# Reading the interface of a minibinder for an ACT domain-containing protein

The starting design is a helical, 94-residue minibinder that rests its third and fourth helices against the strands and loops of its target, an ACT domain-containing protein from Candidatus Altarchaeales. All structures and binding effects here are computed, and none has been tested experimentally.

Target sequence: MEITTLISVITENRTGVLAEIADAMGSANINIEAIEGEGLGEVGIIRVITNDPKRAAEILRKRNLMVVESEVFEITLLNKPGQLKKVSDILSQKRLNIEFIYQRASEDRGSSKVIIKVNDNYKSKARDVLEDAKF

Starting binder: SVEEKIDELLKKKPAEELAKAFIVASDELGELANEKGNEKIVSLFQLGPDAVKEPPERALRMILKAVGSMDKDGVIFDYALEALDEKAEELKKQ

Co-folded model of the target and the binder:
């Protein structure tokens, strides 16, 4: 299990915000590995996984975007049926809500990487639960 | 209005104190939103502890405005304002 950084951009729901983020990242030659948008009434949250989160956060803030950096867990799962459900069940049993989950394919080695965010107040508990589960 | 109530709260207490209160209250507020079946408001309360770290006033205004806009009968929104006010006062006594 590893720790990585999730970039969350909090913004008014307005046209062009995704294009602003994409332009900022592309201009800085920063790779977007995953991007997800969620509308929450008058605001939206755009979540980004990138190869250079520290620089990404700096650049987005210079464009006057509100940026939250969060620690998230990166785990490796075998490509077997039910593995993602197993993660969900373990966290649910401990009452740990998943705020964000992203899965990326790995190469031809029968595994994938899963990135998981929980509430910061439960981050230590989630770390212990995920380490003990020995994926 | 939603914005007037947010303005009144922020005039009453510093944003930094309200941000600390938000971090403490976020689980309770999320549980209320969940009981009311409002998953998007739950998401806002779960994001809140991260968001209020910088800058706290802008983050509080954005989050509370979004809650107010999605809370049809205003019950979650009004509870959140009262809870933040009370929690901020309690934290000052510690």

On helix 3, binder K40, S43 and L44 gather around target L40, while binder L47 lies against target I10 and I45. Binder D50 hydrogen-bonds to target S70 and forms a salt bridge with K117. On helix 4, binder R58 and M62 meet target M66, and binder K65 pairs with target E42. Each mutant carries edits to the best binder so far, called the template.

## 1. I23N, L44F and D50H

What do I23N, L44F and D50H do to binding? Predicted binding suffers, and the mutant cannot be placed reliably on the target. Histidine removes the negative charge facing target K117, phenylalanine adds bulk beside target L40, and asparagine makes a helix 2 site polar, though that site has no steady target contact. Any of these could contribute.

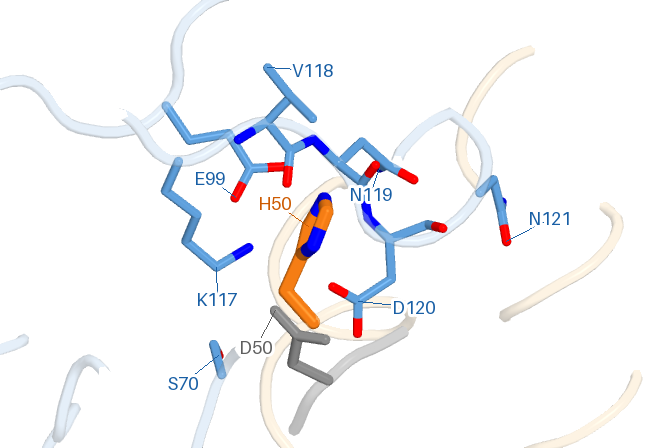
D50H, overlaid on the template's pose near target S70, K117 and D120, with the old side chain gray, the new one orange and target residues blue. These views use one predicted model apiece and draw its polar contacts as dashes; the text follows the consensus of the predictions, so the two can differ.

## 2. A51V, R58A and M62V

Should we expect A51V, R58A and M62V to improve the binder? No, expect a decline. Shortening R58 and M62 plausibly uncovers target M66 and I10, while valine enlarges a residue that only grazes target I10 and V68. No dependable pose emerges to check that reading.

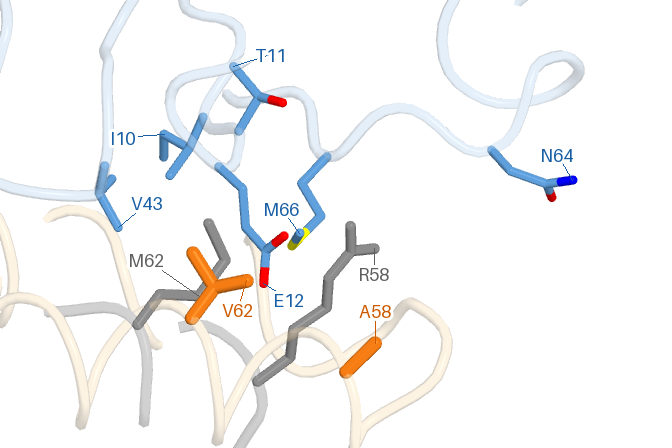
M62V and R58A beside target I10, T11, V43 and M66.

## 3. R58F

Does R58F alone loosen the binder's hold? Yes, the predicted hold is reduced, and the binder's placement becomes uncertain. Arginine lays a flexible chain against target M66 and ends in a charged group. A rigid aromatic ring apparently cannot replace that combination, even beside a nonpolar methionine.

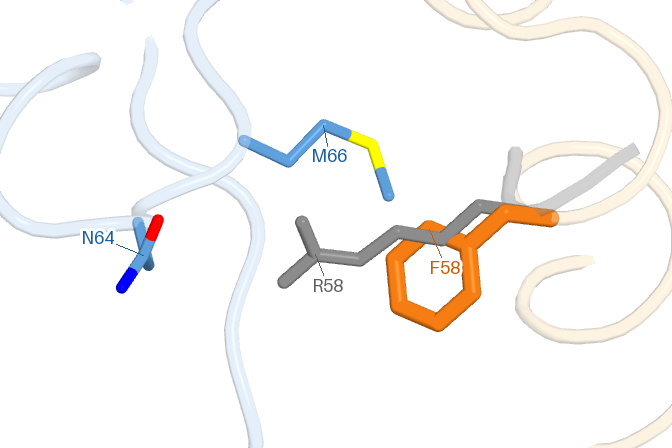
R58F beside target N64 and M66.

## 4. K40L, D50T and S69N

How do K40L, D50T and S69N affect binding? The computed effect is unfavorable, with no trustworthy pose. Leucine's side chain cannot supply binder K40's hydrogen bond to the backbone of target G39, and threonine cannot form a salt bridge with target K117. Asparagine also enlarges the residue touching target E42. The causes cannot be separated, and the starting design remains the template.

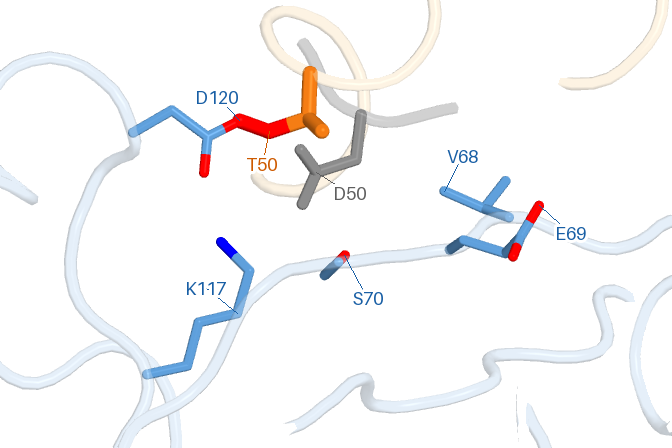
D50T among target V68, S70, K117 and D120.

## 5. G30I

If we introduce G30I, should the binder improve? Yes, improvement is expected, and this mutant becomes the template. The glycine in helix 2 has no steady target contact, and isoleucine only brushes target E99 and N119. Elsewhere, binder S43 gains a hydrogen bond to target E38 and binder L47 reaches target V68, while binder M62 leaves target V43. Binder D50 also ceases to sit near the like charge of target E99. Replacing a flexible glycine may steady the helix and adjust how the binder sits.

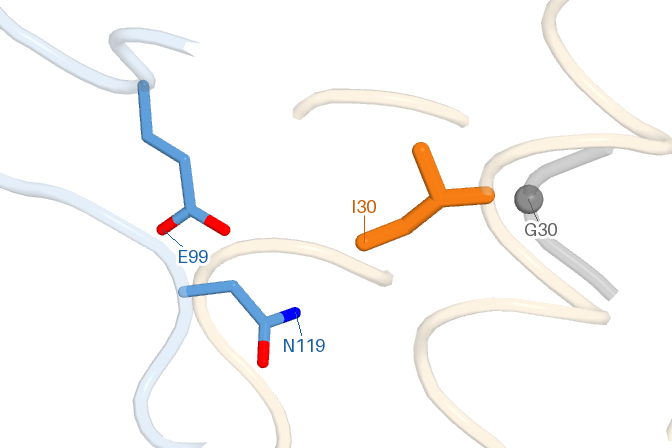
G30I near target E99 and N119.

## 6. M70V

Does M70V weaken the hold on the target? No, the modeled hold is about the same, and the edit is not kept. Methionine on helix 4 rests against target L40 and G41, which the shorter valine scarcely reaches. Binder M62 loses target T11, and binder K65 loses its salt bridge to target E42, suggesting that these contacts are dispensable here.

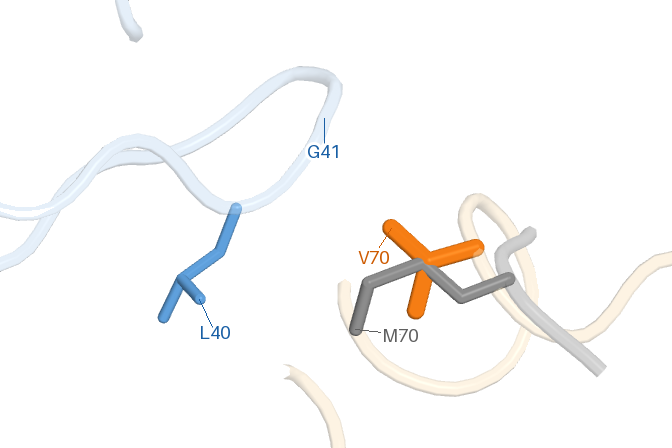
M70V beside target L40 and G41.

## 7. K65E

What is the effect of K65E? Predicted binding suffers badly, and no reliable pose remains. The edit reverses the helix 4 charge that pairs with target E42. Since the previous mutant loses that salt bridge at no clear cost, the likelier problem is repulsion between the new glutamate and target E42 and nearby E12.

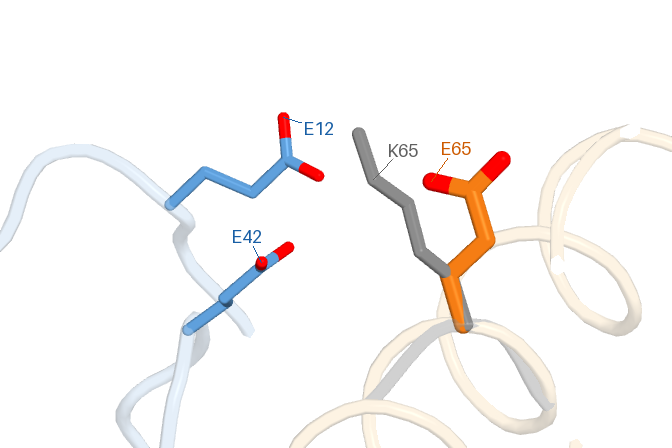
K65E, overlaid on the template's pose near target E12 and E42.

## 8. I30D, K53Y and M62W

Would I30D, K53Y and M62W make a better binder? No, expect a steep decline. Aspartate brings a negative charge near target E99, tyrosine gives up the salt bridge to target D120, and tryptophan may crowd target I10, T11 and M66. With the mutant's placement unresolved, each is only a possible cause.

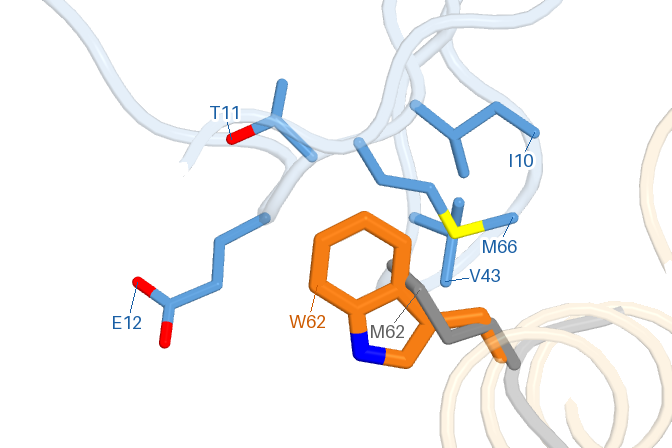
M62W beside target I10, T11, V43 and M66.

## 9. S43T

Does S43T reduce the binder's grip? No, the predicted grip becomes firmer, and S43T joins G30I in the template. Threonine keeps serine's contact with target L40 but loses its hydrogen bond to target E38, and binder D50 loses a salt bridge to target K123. These contacts do not explain the gain, though threonine's extra methyl group may fit the neighboring leucine better.

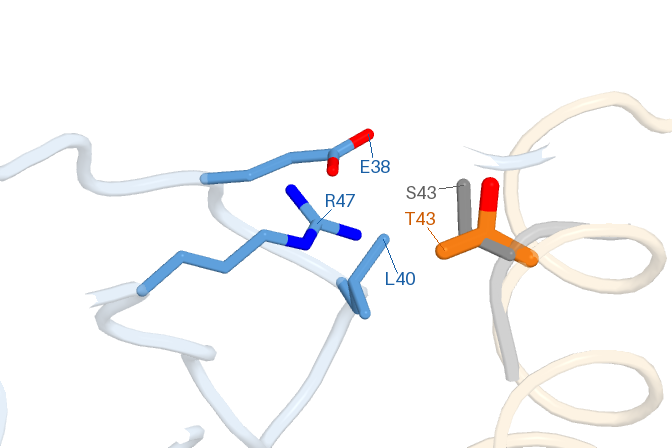
S43T near target E38, L40 and R47.

## 10. D50E, R58M and M70V

How does binding respond to D50E, R58M and M70V? It is predicted to suffer greatly. Glutamate keeps aspartate's charge, yet it touches target V68 and loses the bonds to S70 and K117. Methionine still meets target M66 but lacks the hydrogen bond that the template's R58 makes to the backbone of target N64. Valine keeps target L40 but loses G41. M70V alone is neutral on an earlier template, so suspicion falls on the other two edits.

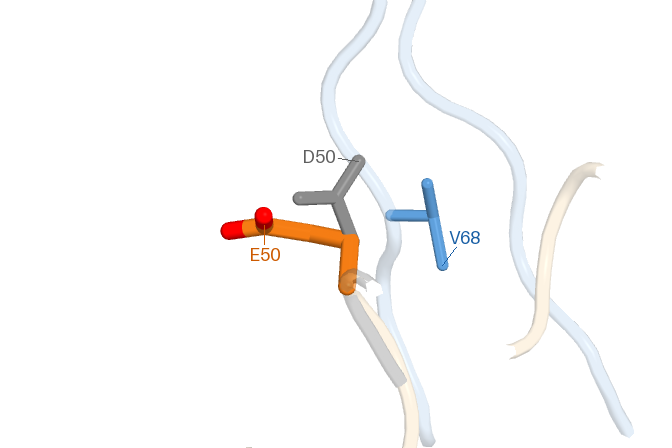
D50E near target V68, with the template overlaid on the mutant's pose.

## 11. L44W, A51Y and R58I

Should L44W, A51Y and R58I improve the binder? No, expect a large decline, with the binder sitting in a different pose. Tryptophan touches target L40 and V43 and hydrogen-bonds to E42, but tyrosine loses alanine's contact with target V68. Binder position 58 moves from target N64 and M66 to I10 and I45. The new contacts apparently cannot make up for the lost arrangement.

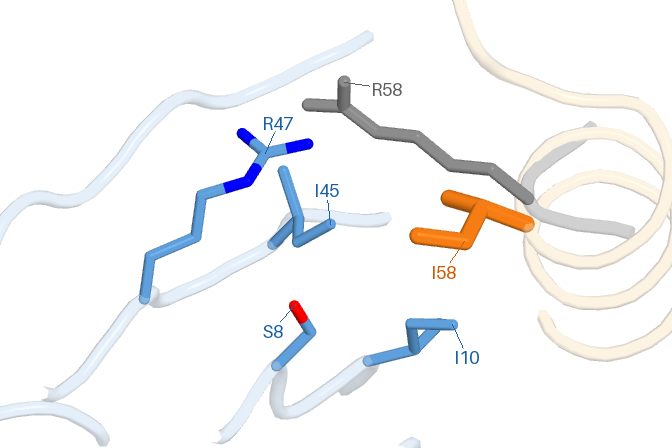
R58I near target I10 and I45, with the template overlaid on the mutant's pose.

## 12. L47P

Does L47P lessen the hold on the target? Yes, the modeled hold is sharply reduced. Leucine covers the nonpolar strand residues I10, I45 and V68 of the target, whereas proline merely grazes V68. The binder shifts, and its K40, T43 and Q46 lose contacts with target G39, L40 and E99, respectively. Proline lacks a backbone amide hydrogen, so it may distort helix 3 as well as remove packing.

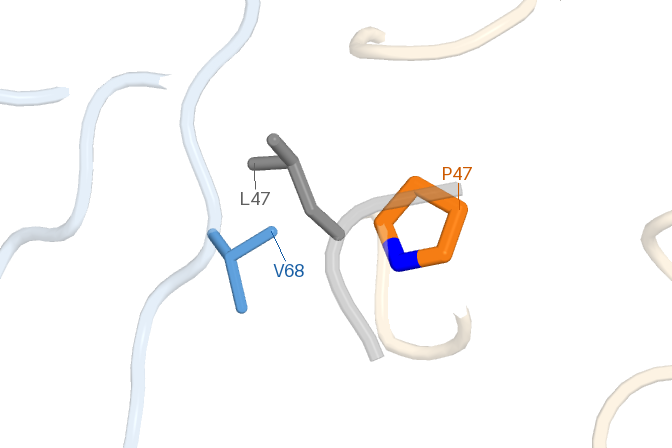
L47P near target V68, with the template overlaid on the mutant's pose.

## 13. G74E

What does G74E do to binding? Predicted binding is essentially unaltered, so the template stays. Neither residue makes steady contact with the target from this binder loop, and the added charge probably faces water. Binder K53 comes near the like charge of target K123 without evident cost.

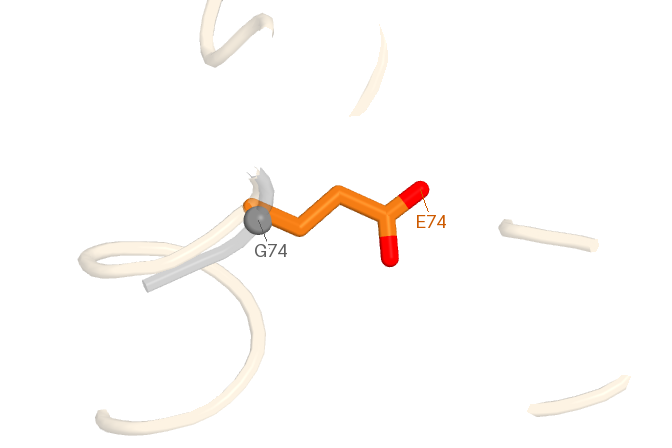
G74E, with no target residue close enough to be drawn.

## 14. N34K, M62L and A66G

If we introduce N34K, M62L and A66G, should the binder improve? Yes, improvement is expected, and all three enter the template. Leucine keeps methionine's contacts with target I10 and M66 while losing T11. Lysine just reaches target N97, and glycine trades alanine's packing against target V43 for a light touch on V43 and L40. Binder K65 gives up its salt bridge with target E42 and meets E12, while binder S69 gains a hydrogen bond to the backbone of target E42. Helix 4 may settle more snugly, but no single edit can take the credit.

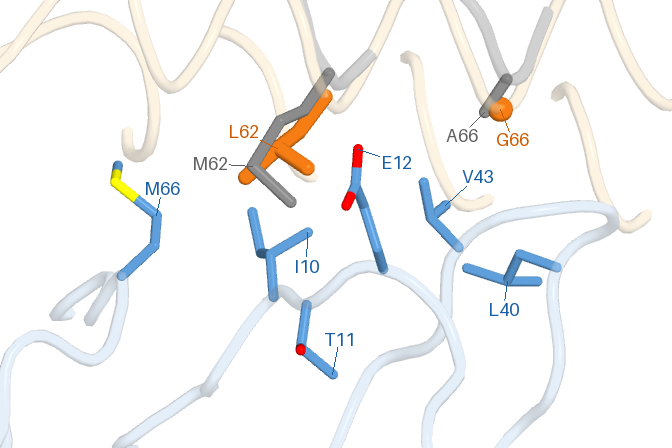
M62L and A66G near target I10, L40, V43 and M66.

## 15. L47A

Does L47A loosen the binder's grip? Yes, the predicted grip is far weaker. Alanine touches target M66 but abandons I10, I45 and V68. Binder K40, Q46 and A51 also lose contacts, although binder K65 regains its salt bridge to target E42. Because alanine suits helices, this result points to a need for leucine's nonpolar bulk, which proline also fails to supply.

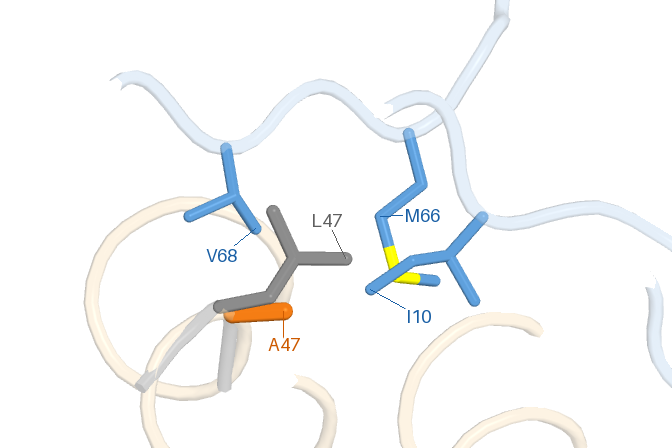
L47A near target I10, M66 and V68, with the template overlaid on the mutant's pose.

## 16. D50F, R58V and G66I

How do D50F, R58V and G66I affect binding? The computed effect is strongly unfavorable, leaving no credible pose. The phenylalanine and valine side chains cannot reproduce the polar bonds to target S70, K117 and N64, and isoleucine may crowd target L40 and V43. Their separate costs are unknown, and the template stays.

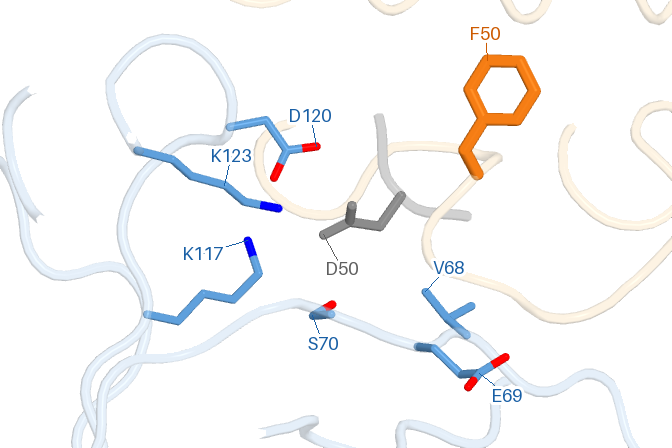
D50F, overlaid on the template's pose near target S70, K117 and D120.

## What this target wants from a binder

The best design is mutant 14, which carries G30I, N34K, S43T, M62L and A66G. It ranks far above the start in predicted binding, and its interface is modeled with confidence.

Final binder: SVEEKIDELLKKKPAEELAKAFIVASDELIELAKEKGNEKIVTLFQLGPDAVKEPPERALRLILKGVGSMDKDGVIFDYALEALDEKAEELKKQ

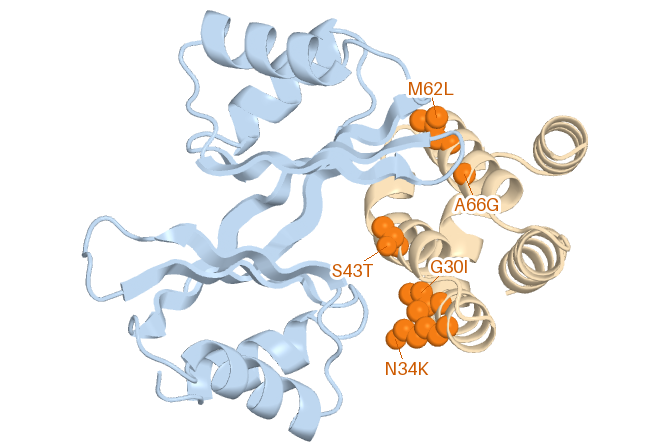
The final complex, with the target pale blue, the binder pale orange and side chains that differ from the start shown as orange spheres.

The predictions favor a nonpolar center with well-placed polar groups around it. The clearest requirement is binder L47, covering target I10, I45 and V68. Binder A51 and L62 extend that cover across target V68, I10 and M66, while binder T43, L44 and M70 surround target L40. Single edits support threonine over serine at binder position 43 and isoleucine over glycine at 30. Leucine at 62, glycine at 66 and lysine at 34 are supported only as a set.

Around this center, the predictions favor binder R58, which touches target M66 and bonds to the backbone of N64, and binder K65, which lies against target E42 and forms a salt bridge with E12. Binder D50 appears well suited to target S70 and K117, as does binder K40 to the backbone of target G39, although neither is ever edited alone.

The predictions argue against alanine or proline at binder position 47, an acid at 65 and phenylalanine at 58. More tentatively, they discourage other nonpolar residues at 58, replacing D50, and bulky side chains at 44, 51, 62 or 66.